The target is ureidoglycolate hydrolase from Actinomycetes, possibly a single domain of the enzyme. The site is a patch of strand, loop and helix, drawn mostly from near the end of its chain.

Target sequence: MPETLTTHPLPSEIVTPAGFEPFGVVLTPMEDGTPFTAEEAVLDVSNGIPRFYLMHLEDKAPEFVRVTRHLETTQTLMAVGDVEWTIAVAAPGIEEPTLDDLRAFRIPPRTAITMRKGTWHAGPFFAEPSMDFVNLELDDTNVTDHHNHRLDDAFGVRVVIDAE

The starting design is a helical minibinder of 83 residues: MDKYELEKEVYAMSPEEILEFAKRILERVEAKDLASGDERKLIRVAIQMAENALEEVYDAAPDDPEIRREARRLIRRLKRELR

Predicted structure:
């Protein structure tokens, strides 16, 4: 039998644009007609055929043993409905994230995120039995651009995100 | 066969079929199946698919420690080929 994993608690924080900046951008409603600014120019789906779809997830308790990154595309996620969810991330450019590299963010309703190319992540996580998410990536992100790093192998841990 | 057809096949595989798929890929890599540019590209796609599918087999756990051990072994080998 494999050794029992140690539980590693990871505190969460409410997402802010400044706090999320190393990992991506936070999208909240703006007035119609608001002029474009360069801060919005993070989305990049130019390396392939964009895939924009609703992703259905079930039973996503806030725990993980693995993080994933996409190198060829940014990824945009937004929950459908008036519900909060959580995601864990580590900055792009890190080849093998450590536990100290991890951050967890609570994403309020009416909020999307766009993760930079190479941002490590685990999630979405949520308390509901199921949730739907808007997901924008490429046609082959899950086929050829899904790169994994196992924290259970590297550190002997299961990461558990502290819900409030 | 293209990558989308391959994805559909892998999606339908049982854990045991995924293990066999990964083994066949590694045999082709060792045997010289990298003769043409198009074959090399498809094999690299297959390596990535197999590695990702095995990560799911490993995570889904758990009633078969031999399957978990074999998946872990194949994952490490496939990752070496991706570097």
């Amino acid at each position: 039998m494999p050794e029992t994993l140690t539980t590693h608690p990871l505190p969460s924080e409410i997402v802010t644009p400044a706090g999320f900046e190393p990992f991506g951008v936070v999208l909240t409603p703006m007035e119609d007609g608001t002029p474009f600014t360069a801060e919005e120019a993070v989305l990049d789906v130019s390396n392939g055929i964009p895939r924009f779809y609703l992703m259905h997830l079930e039973d996503k308790a806030p725990e993980f043993v693995r993080v994933t990154r996409h190198l060829e595309t940014t990824q945009t996620l937004m929950a459908v409905g008036d519900v909060e969810w959580t995601i864990a991330v580590a900055a792009p450019g890190i080849e093998e994230p450590t536990l100290d590299d991890l951050r967890a963010f609570r994403i309020p309703p009416r909020t999307a995120i766009t993760m930079r190319k190479g941002t490590w992540h685990a999630g979405p996580f949520f308390a509901e039995p199921s949730m739907d998410f808007v997901n924008l990536e490429l046609d082959d992100t899950n086929v050829t651009d899904h790169h994994n790093h196992r924290l259970d192998d590297a550190f002997g841990v299961r990461v558990v995100i502290d819900a409030e | 066969m293209d990558k989308y057809e391959l994805e559909k096949e892998v999606y339908a595989m049982s854990p045991e079929e995924i293990l066999e798929f990964a083994k066949r890929i590694l045999e082709r890599v060792e045997a010289k199946d990298l003769a043409s540019g198009d074959e090399r590209k498809l094999i690299r796609v297959a390596i990535q698919m197999a590695e990702n599918a095995l990560e799911e087999v490993y995570d889904a756990a758990p009633d078969d420690p031999e399957i978990r051990r074999e998946a872990r072994r194949l994952i490490r080998r496939l990752k070496r080929e991706l570097r």

On one side of the site, the target's acidic loop residues D139 and D140 lead into the helical N142, V143 and T144. A strand then runs from H146 to R150, followed by D152 and D153, while V65 and R66 join from earlier in the chain. The binder faces this surface with helices 1, 3 and 4.

All structures and binding effects here are computed, not measured. Each candidate carries mutations in the binder, and is built from and compared with the best design so far.

The first candidate, M49H+R68E, has greatly reduced predicted binding. In helix 3, the binder's M49 rests against the target's V143, while R68 in helix 4 has no lasting partner. The mutant cannot be placed reliably on the target, so its contacts are unknown. A polar histidine may suit the valine less well than a flexible, hydrophobic methionine, but the effects of the two mutations cannot be separated.

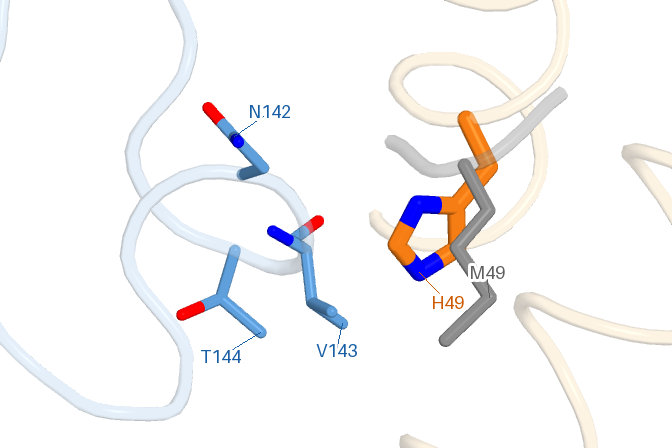
M49H near the target's N142, V143 and T144, with the old side chain in gray, the new one in orange and target residues in blue. Dashes in these pictures mark polar contacts in a single prediction; the text follows the consensus of the predictions, so the two can differ.

With E7H+Q48R, predicted binding is improved. In helix 1, H7 keeps the glutamate's contact with the target's V143 and adds N142, and the binder's K3 now meets V143 too. In helix 3, R48 still lies against the target's T144, but trades a hydrogen bond to that residue's backbone for packing and a hydrogen bond with H147. Either broader contact could explain the gain, and both mutations are carried forward.

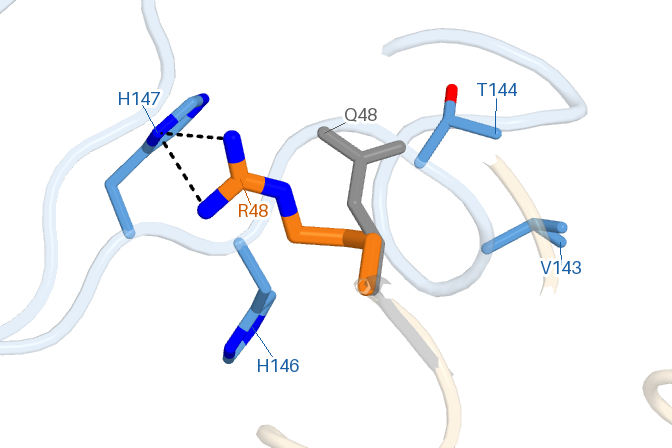
Q48R beside the target's V143, T144, H146 and H147.

Y4F+R72L improves predicted binding by a large margin. The binder's Y4 touches and hydrogen-bonds to the target's D139, whereas F4, lacking the hydroxyl, lies across D139, D140 and V143. In helix 4, L72 replaces a salt bridge to the target's D153 with simple packing. Exposed polar bonds compete with water, so added nonpolar contact may be worth more here, though neither mutation can be credited alone. Both join the best design so far.

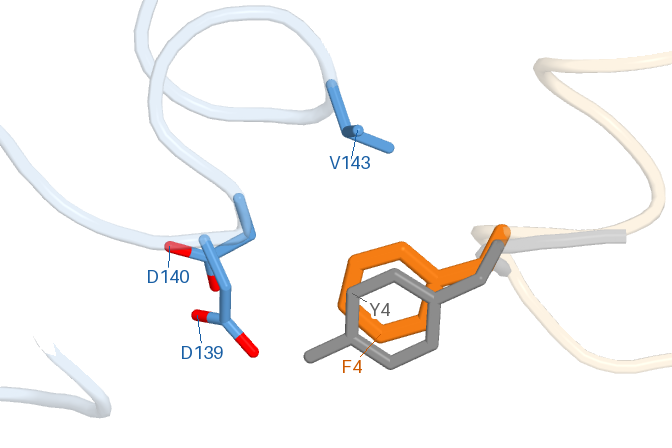
Y4F with the target's D139, D140 and V143.

For E55K, predicted binding is sharply reduced. The binder's E55, in helix 3, lies against the target's R66, N148 and R150 and forms a salt bridge with R150. With lysine there is no trustworthy bound arrangement. The likely cause is repulsion, since the mutation brings a positive charge to a surface already lined with arginines.

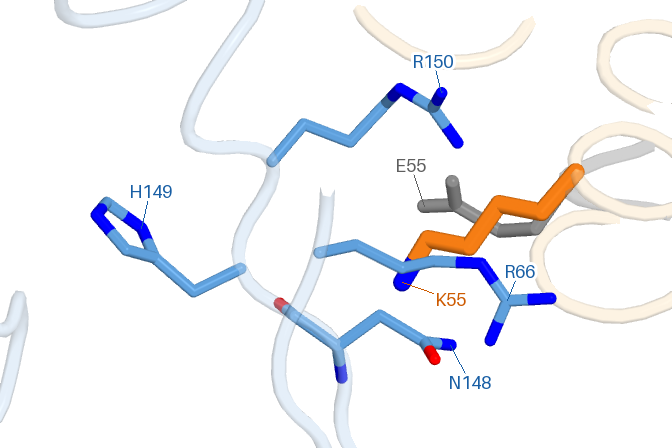
E55K, laid onto the earlier design's pose, with the target's R66, N148, H149 and R150.

The candidate N52S reduces predicted binding. From helix 3, N52 packs against the target's H146 and hydrogen-bonds to its backbone, its side chain and N148. Serine retains only the backbone bond. It is probably too short to span these strand residues as the asparagine amide does, and N52 stays.

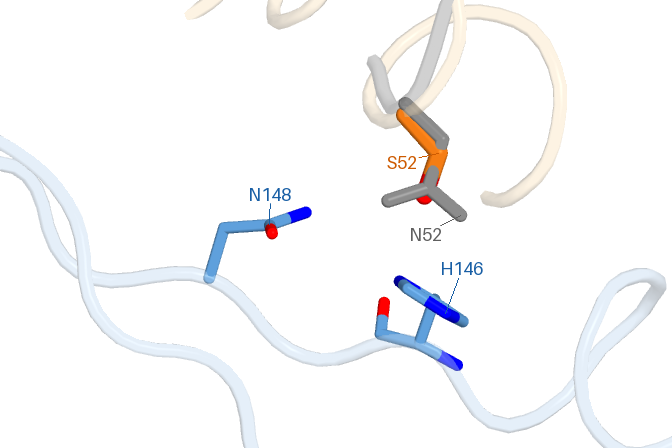
N52S opposite the target's H146 and N148.

With E55N, predicted binding is improved. The binder's N55 still packs against the target's R66 and N148, but meets R150 through a hydrogen bond in place of the glutamate's packing and salt bridge. A negative charge is evidently not required here, and a shorter polar side chain may fit the space more comfortably. E55N is carried forward.

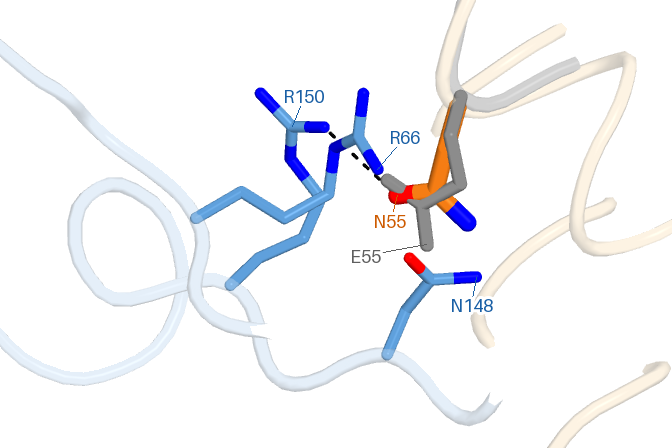
E55N among the target's R66, N148 and R150.

V29A+R40E leaves predicted binding essentially unchanged. These binder positions, in helices 2 and 3, make no sustained contact with the target before or after mutation. That probably explains why even a charge reversal has little effect. Neither mutation is kept.

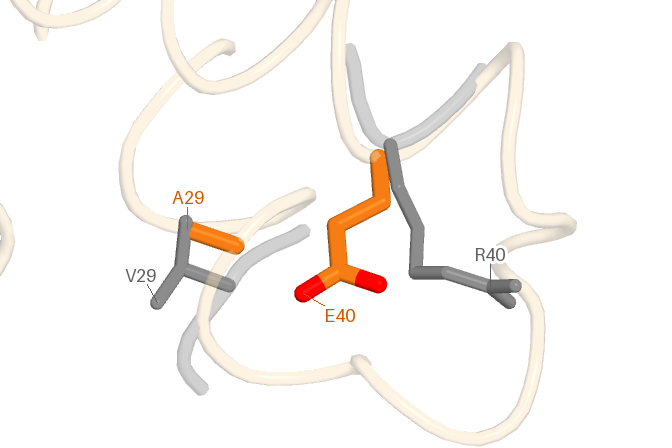
V29A+R40E, with no target residue close enough to be drawn.

D59N brings a large reduction in predicted binding. In helix 3, D59 forms salt bridges with the target's R66 and R150, while asparagine manages only a hydrogen bond to R150. Because the two side chains are nearly the same shape, the loss points to charge. Compare binder position 55, which faces the same arginines yet does well with a neutral amide.

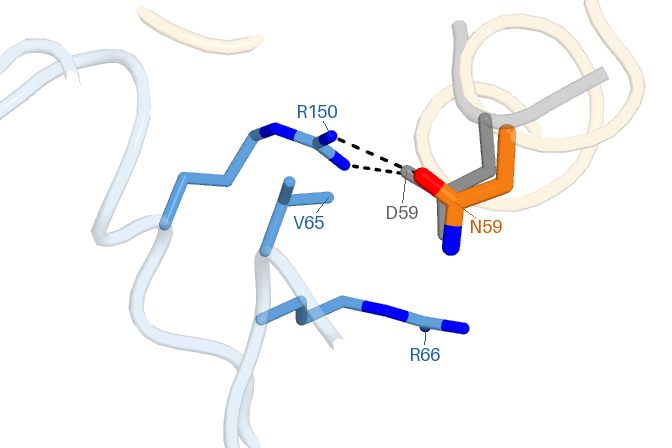
D59N with the target's V65, R66 and R150.

In the candidate E51K+N55S, predicted binding is greatly reduced. In helix 3, E51 packs against and hydrogen-bonds to the target's N148, which K51 only grazes. S55 keeps contact with the target's R66 but lets go of N148 and R150. The binder's R48 also loses the target's T144, and the binder's K79 loses its bond to the N148 backbone. A weakened network around N148 is a plausible cause, with each mutation's share unknown.

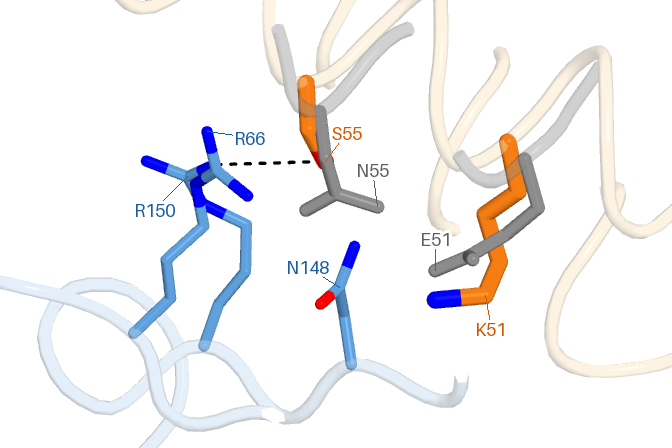
E51K+N55S facing the target's R66, N148 and R150.

Predicted binding is reduced for H7Q+E51Y. The binder's Q7 touches the target's V143 as histidine does. Y51 still packs against the target's N148, but its hydrogen bond shifts to the backbone. Meanwhile the binder's K79 leaves that backbone for a salt bridge with the target's E96. The bulky tyrosine may be displacing the lysine, although a cost from H7Q cannot be excluded.

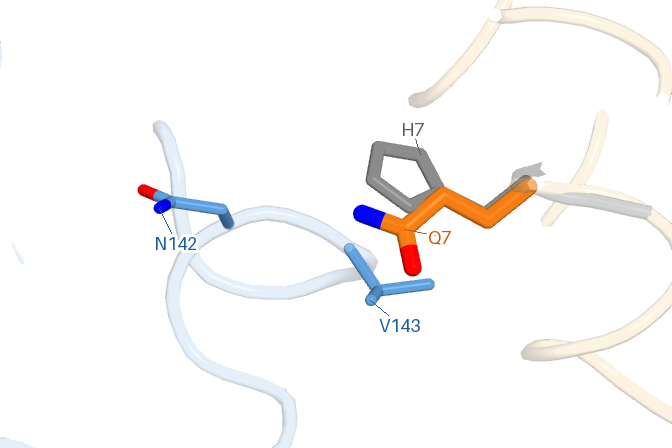
H7Q next to the target's N142 and V143.

K3M+N55E strongly reduces predicted binding. In helix 1, M3 keeps the lysine's contact with the target's V143 but loses both the packing and the salt bridge with D140. E55 forms salt bridges with the target's R66 and R150, which looks attractive, yet glutamate has already fared worse than asparagine here. Both mutations may therefore contribute.

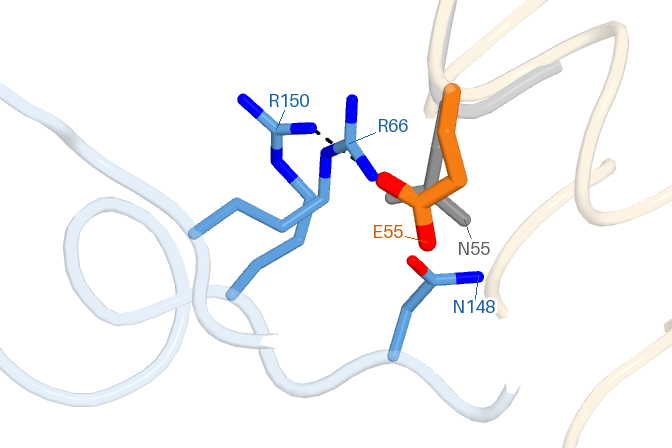
N55E alongside the target's R66, N148 and R150.

With R68K, predicted binding is about the same. This helix 4 mutation preserves the positive charge, and neither side chain engages the target consistently, so there is little at the interface to change. The best design so far retains R68.

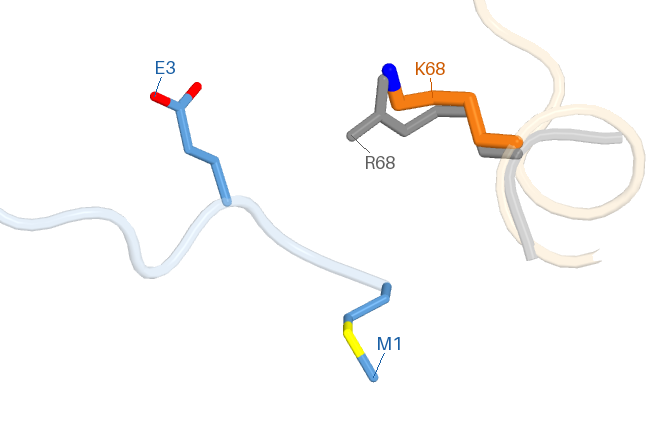
The binder's R68K with the target's M1 and E3.

The candidate N55D+E56L shows practically unchanged predicted binding. D55 keeps the packing against the target's R66 and N148, hydrogen-bonds to N148 and forms a salt bridge with R150. Next door, L56 gives up a salt bridge and only brushes R66. Elsewhere, the binder's H7 gains a bond to the target's N142 backbone, while its R48 and E51 lose, respectively, packing with T144 and a hydrogen bond with N148 on the target. Gains and losses may cancel, and the pair is not kept.

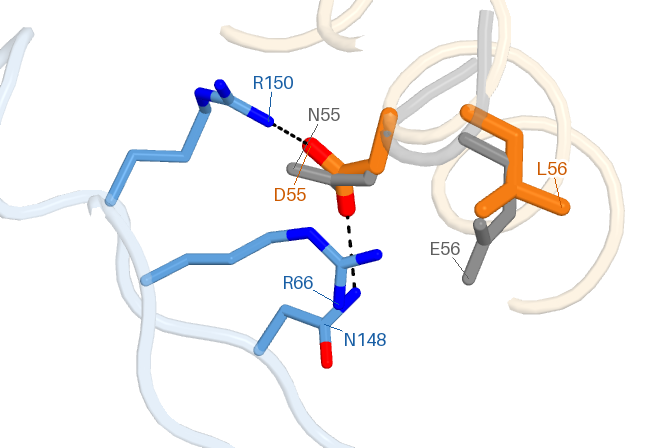
N55D+E56L near the target's R66, N148 and R150.

For K3Y+Y58R, predicted binding is reduced. Y3 lies against the target's V143 and T144, but offers D140 a hydrogen bond instead of a salt bridge. In helix 3, R58 packs against the target's R150 as the tyrosine does, now putting like charges side by side. It gains salt bridges to the target's D152 and D153, while the binder's R76 loses its own to D153. Repulsion and lost pairings could outweigh the new ones.

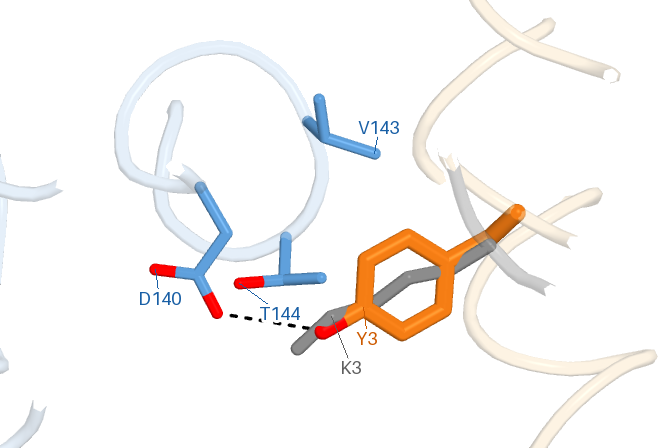
K3Y with the target's D140, V143 and T144.

F4L+H7R reduces predicted binding. Where the binder's F4 covers the target's D139, D140 and V143, leucine makes only glancing contact with D139 and V143. R7 maintains the histidine's packing against V143. The contacts suggest that the cost lies at position 4, where a branched side chain cannot match a broad, flat ring.

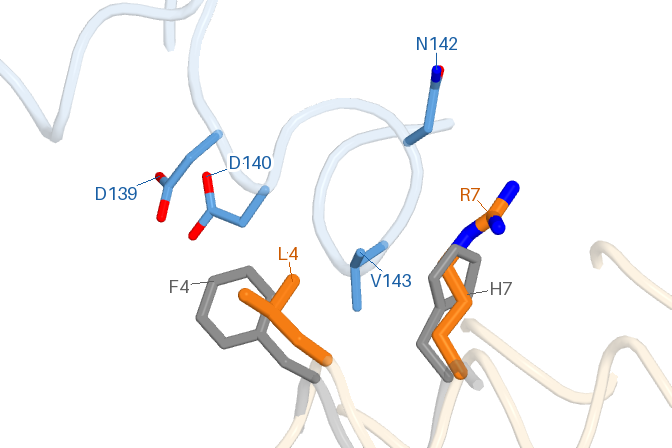
F4L+H7R beside the target's D139, D140, N142 and V143.

Predicted binding is effectively unchanged by K8A. Although this position follows H7 in helix 1, neither lysine nor alanine holds a contact with the target. The long side chain appears dispensable, but removing it brings no clear benefit and K8 stays.

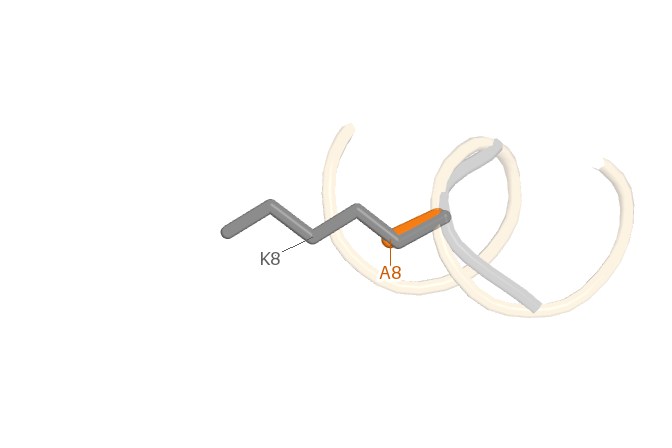
K8A, with no target residue near enough to be shown.

H7R on its own leaves predicted binding about unchanged. Arginine keeps the packing against the target's V143 and adds a hydrogen bond to the N142 backbone, while the binder's E56 loses its salt bridge to the target's R66. The mutation is not adopted, but its neutrality supports F4L as the source of the loss in F4L+H7R.

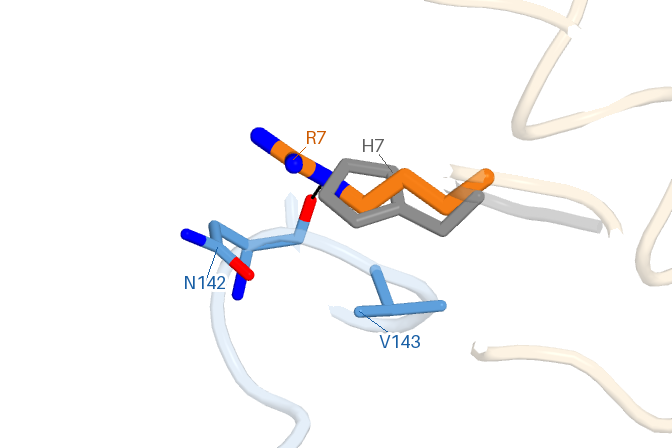
H7R with the target's N142 and V143.

With F4A+R76H, predicted binding is reduced. Alanine loses all the ring's steady contacts with the target's D139, D140 and V143, though the binder's M49 now settles against V143. In helix 4, H76 makes a hydrogen bond to the target's D153 in place of a salt bridge. The result fits a need for a ring at position 4, but the lost charge pair may also matter.

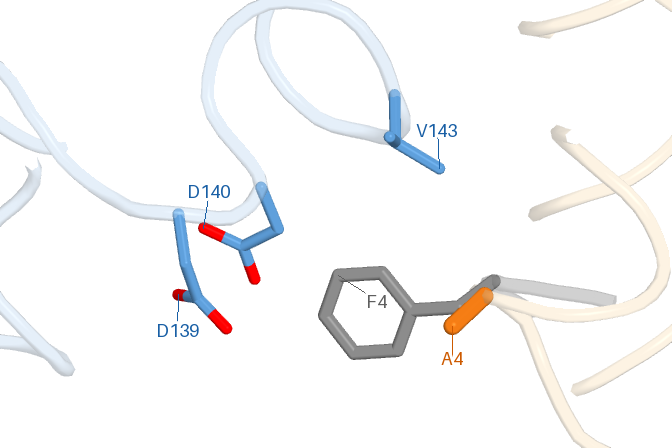
F4A opposite the target's D139, D140 and V143.

The best design overall is the candidate that introduces E55N, carrying Y4F+E7H+Q48R+E55N+R72L relative to the start. Its predicted binding is greatly improved over the starting design, and its interface is modelled with confidence.

Final sequence: MDKFELHKEVYAMSPEEILEFAKRILERVEAKDLASGDERKLIRVAIRMAENALNEVYDAAPDDPEIRREALRLIRRLKRELR

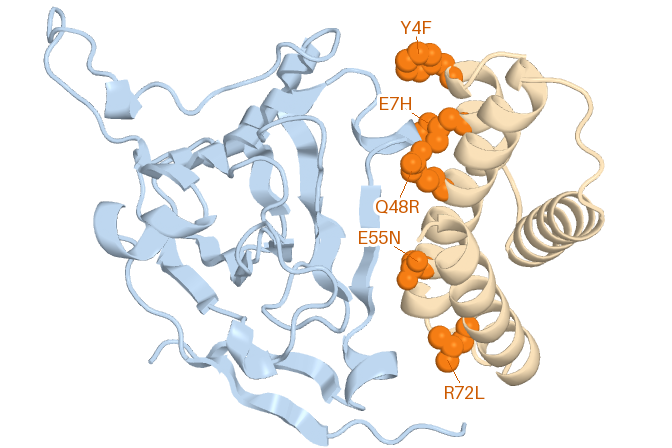
The whole final complex, with the target in pale blue, the binder in pale orange and side chains that differ from the start as orange spheres.

Against the target's D139, D140 and V143, the predictions favor phenylalanine at binder position 4 and lysine at position 3, where it pairs with D140. Both preferences come from paired mutations and so are tentative. Position 7 accepts histidine or arginine against the valine.

Along the target's strand, the favored binder is largely polar. Its R48 lies over T144 and H147, and its E51, N52, N55 and K79 gather around N148. The target's R66 and R150 call for a negative charge at binder position 59, whereas position 55 does better with asparagine than glutamate and tolerates aspartate, at least alongside E56L. The binder's Y58 rests against R150, and its L72 and R76 meet the target's D153.

The predictions argue against a positive charge at binder position 55, and less certainly at 51 and 58. They also disfavor neutralizing the binder's D59, shortening N52 or shrinking F4, while the mutations tried solely outside the interface offer no predicted gain.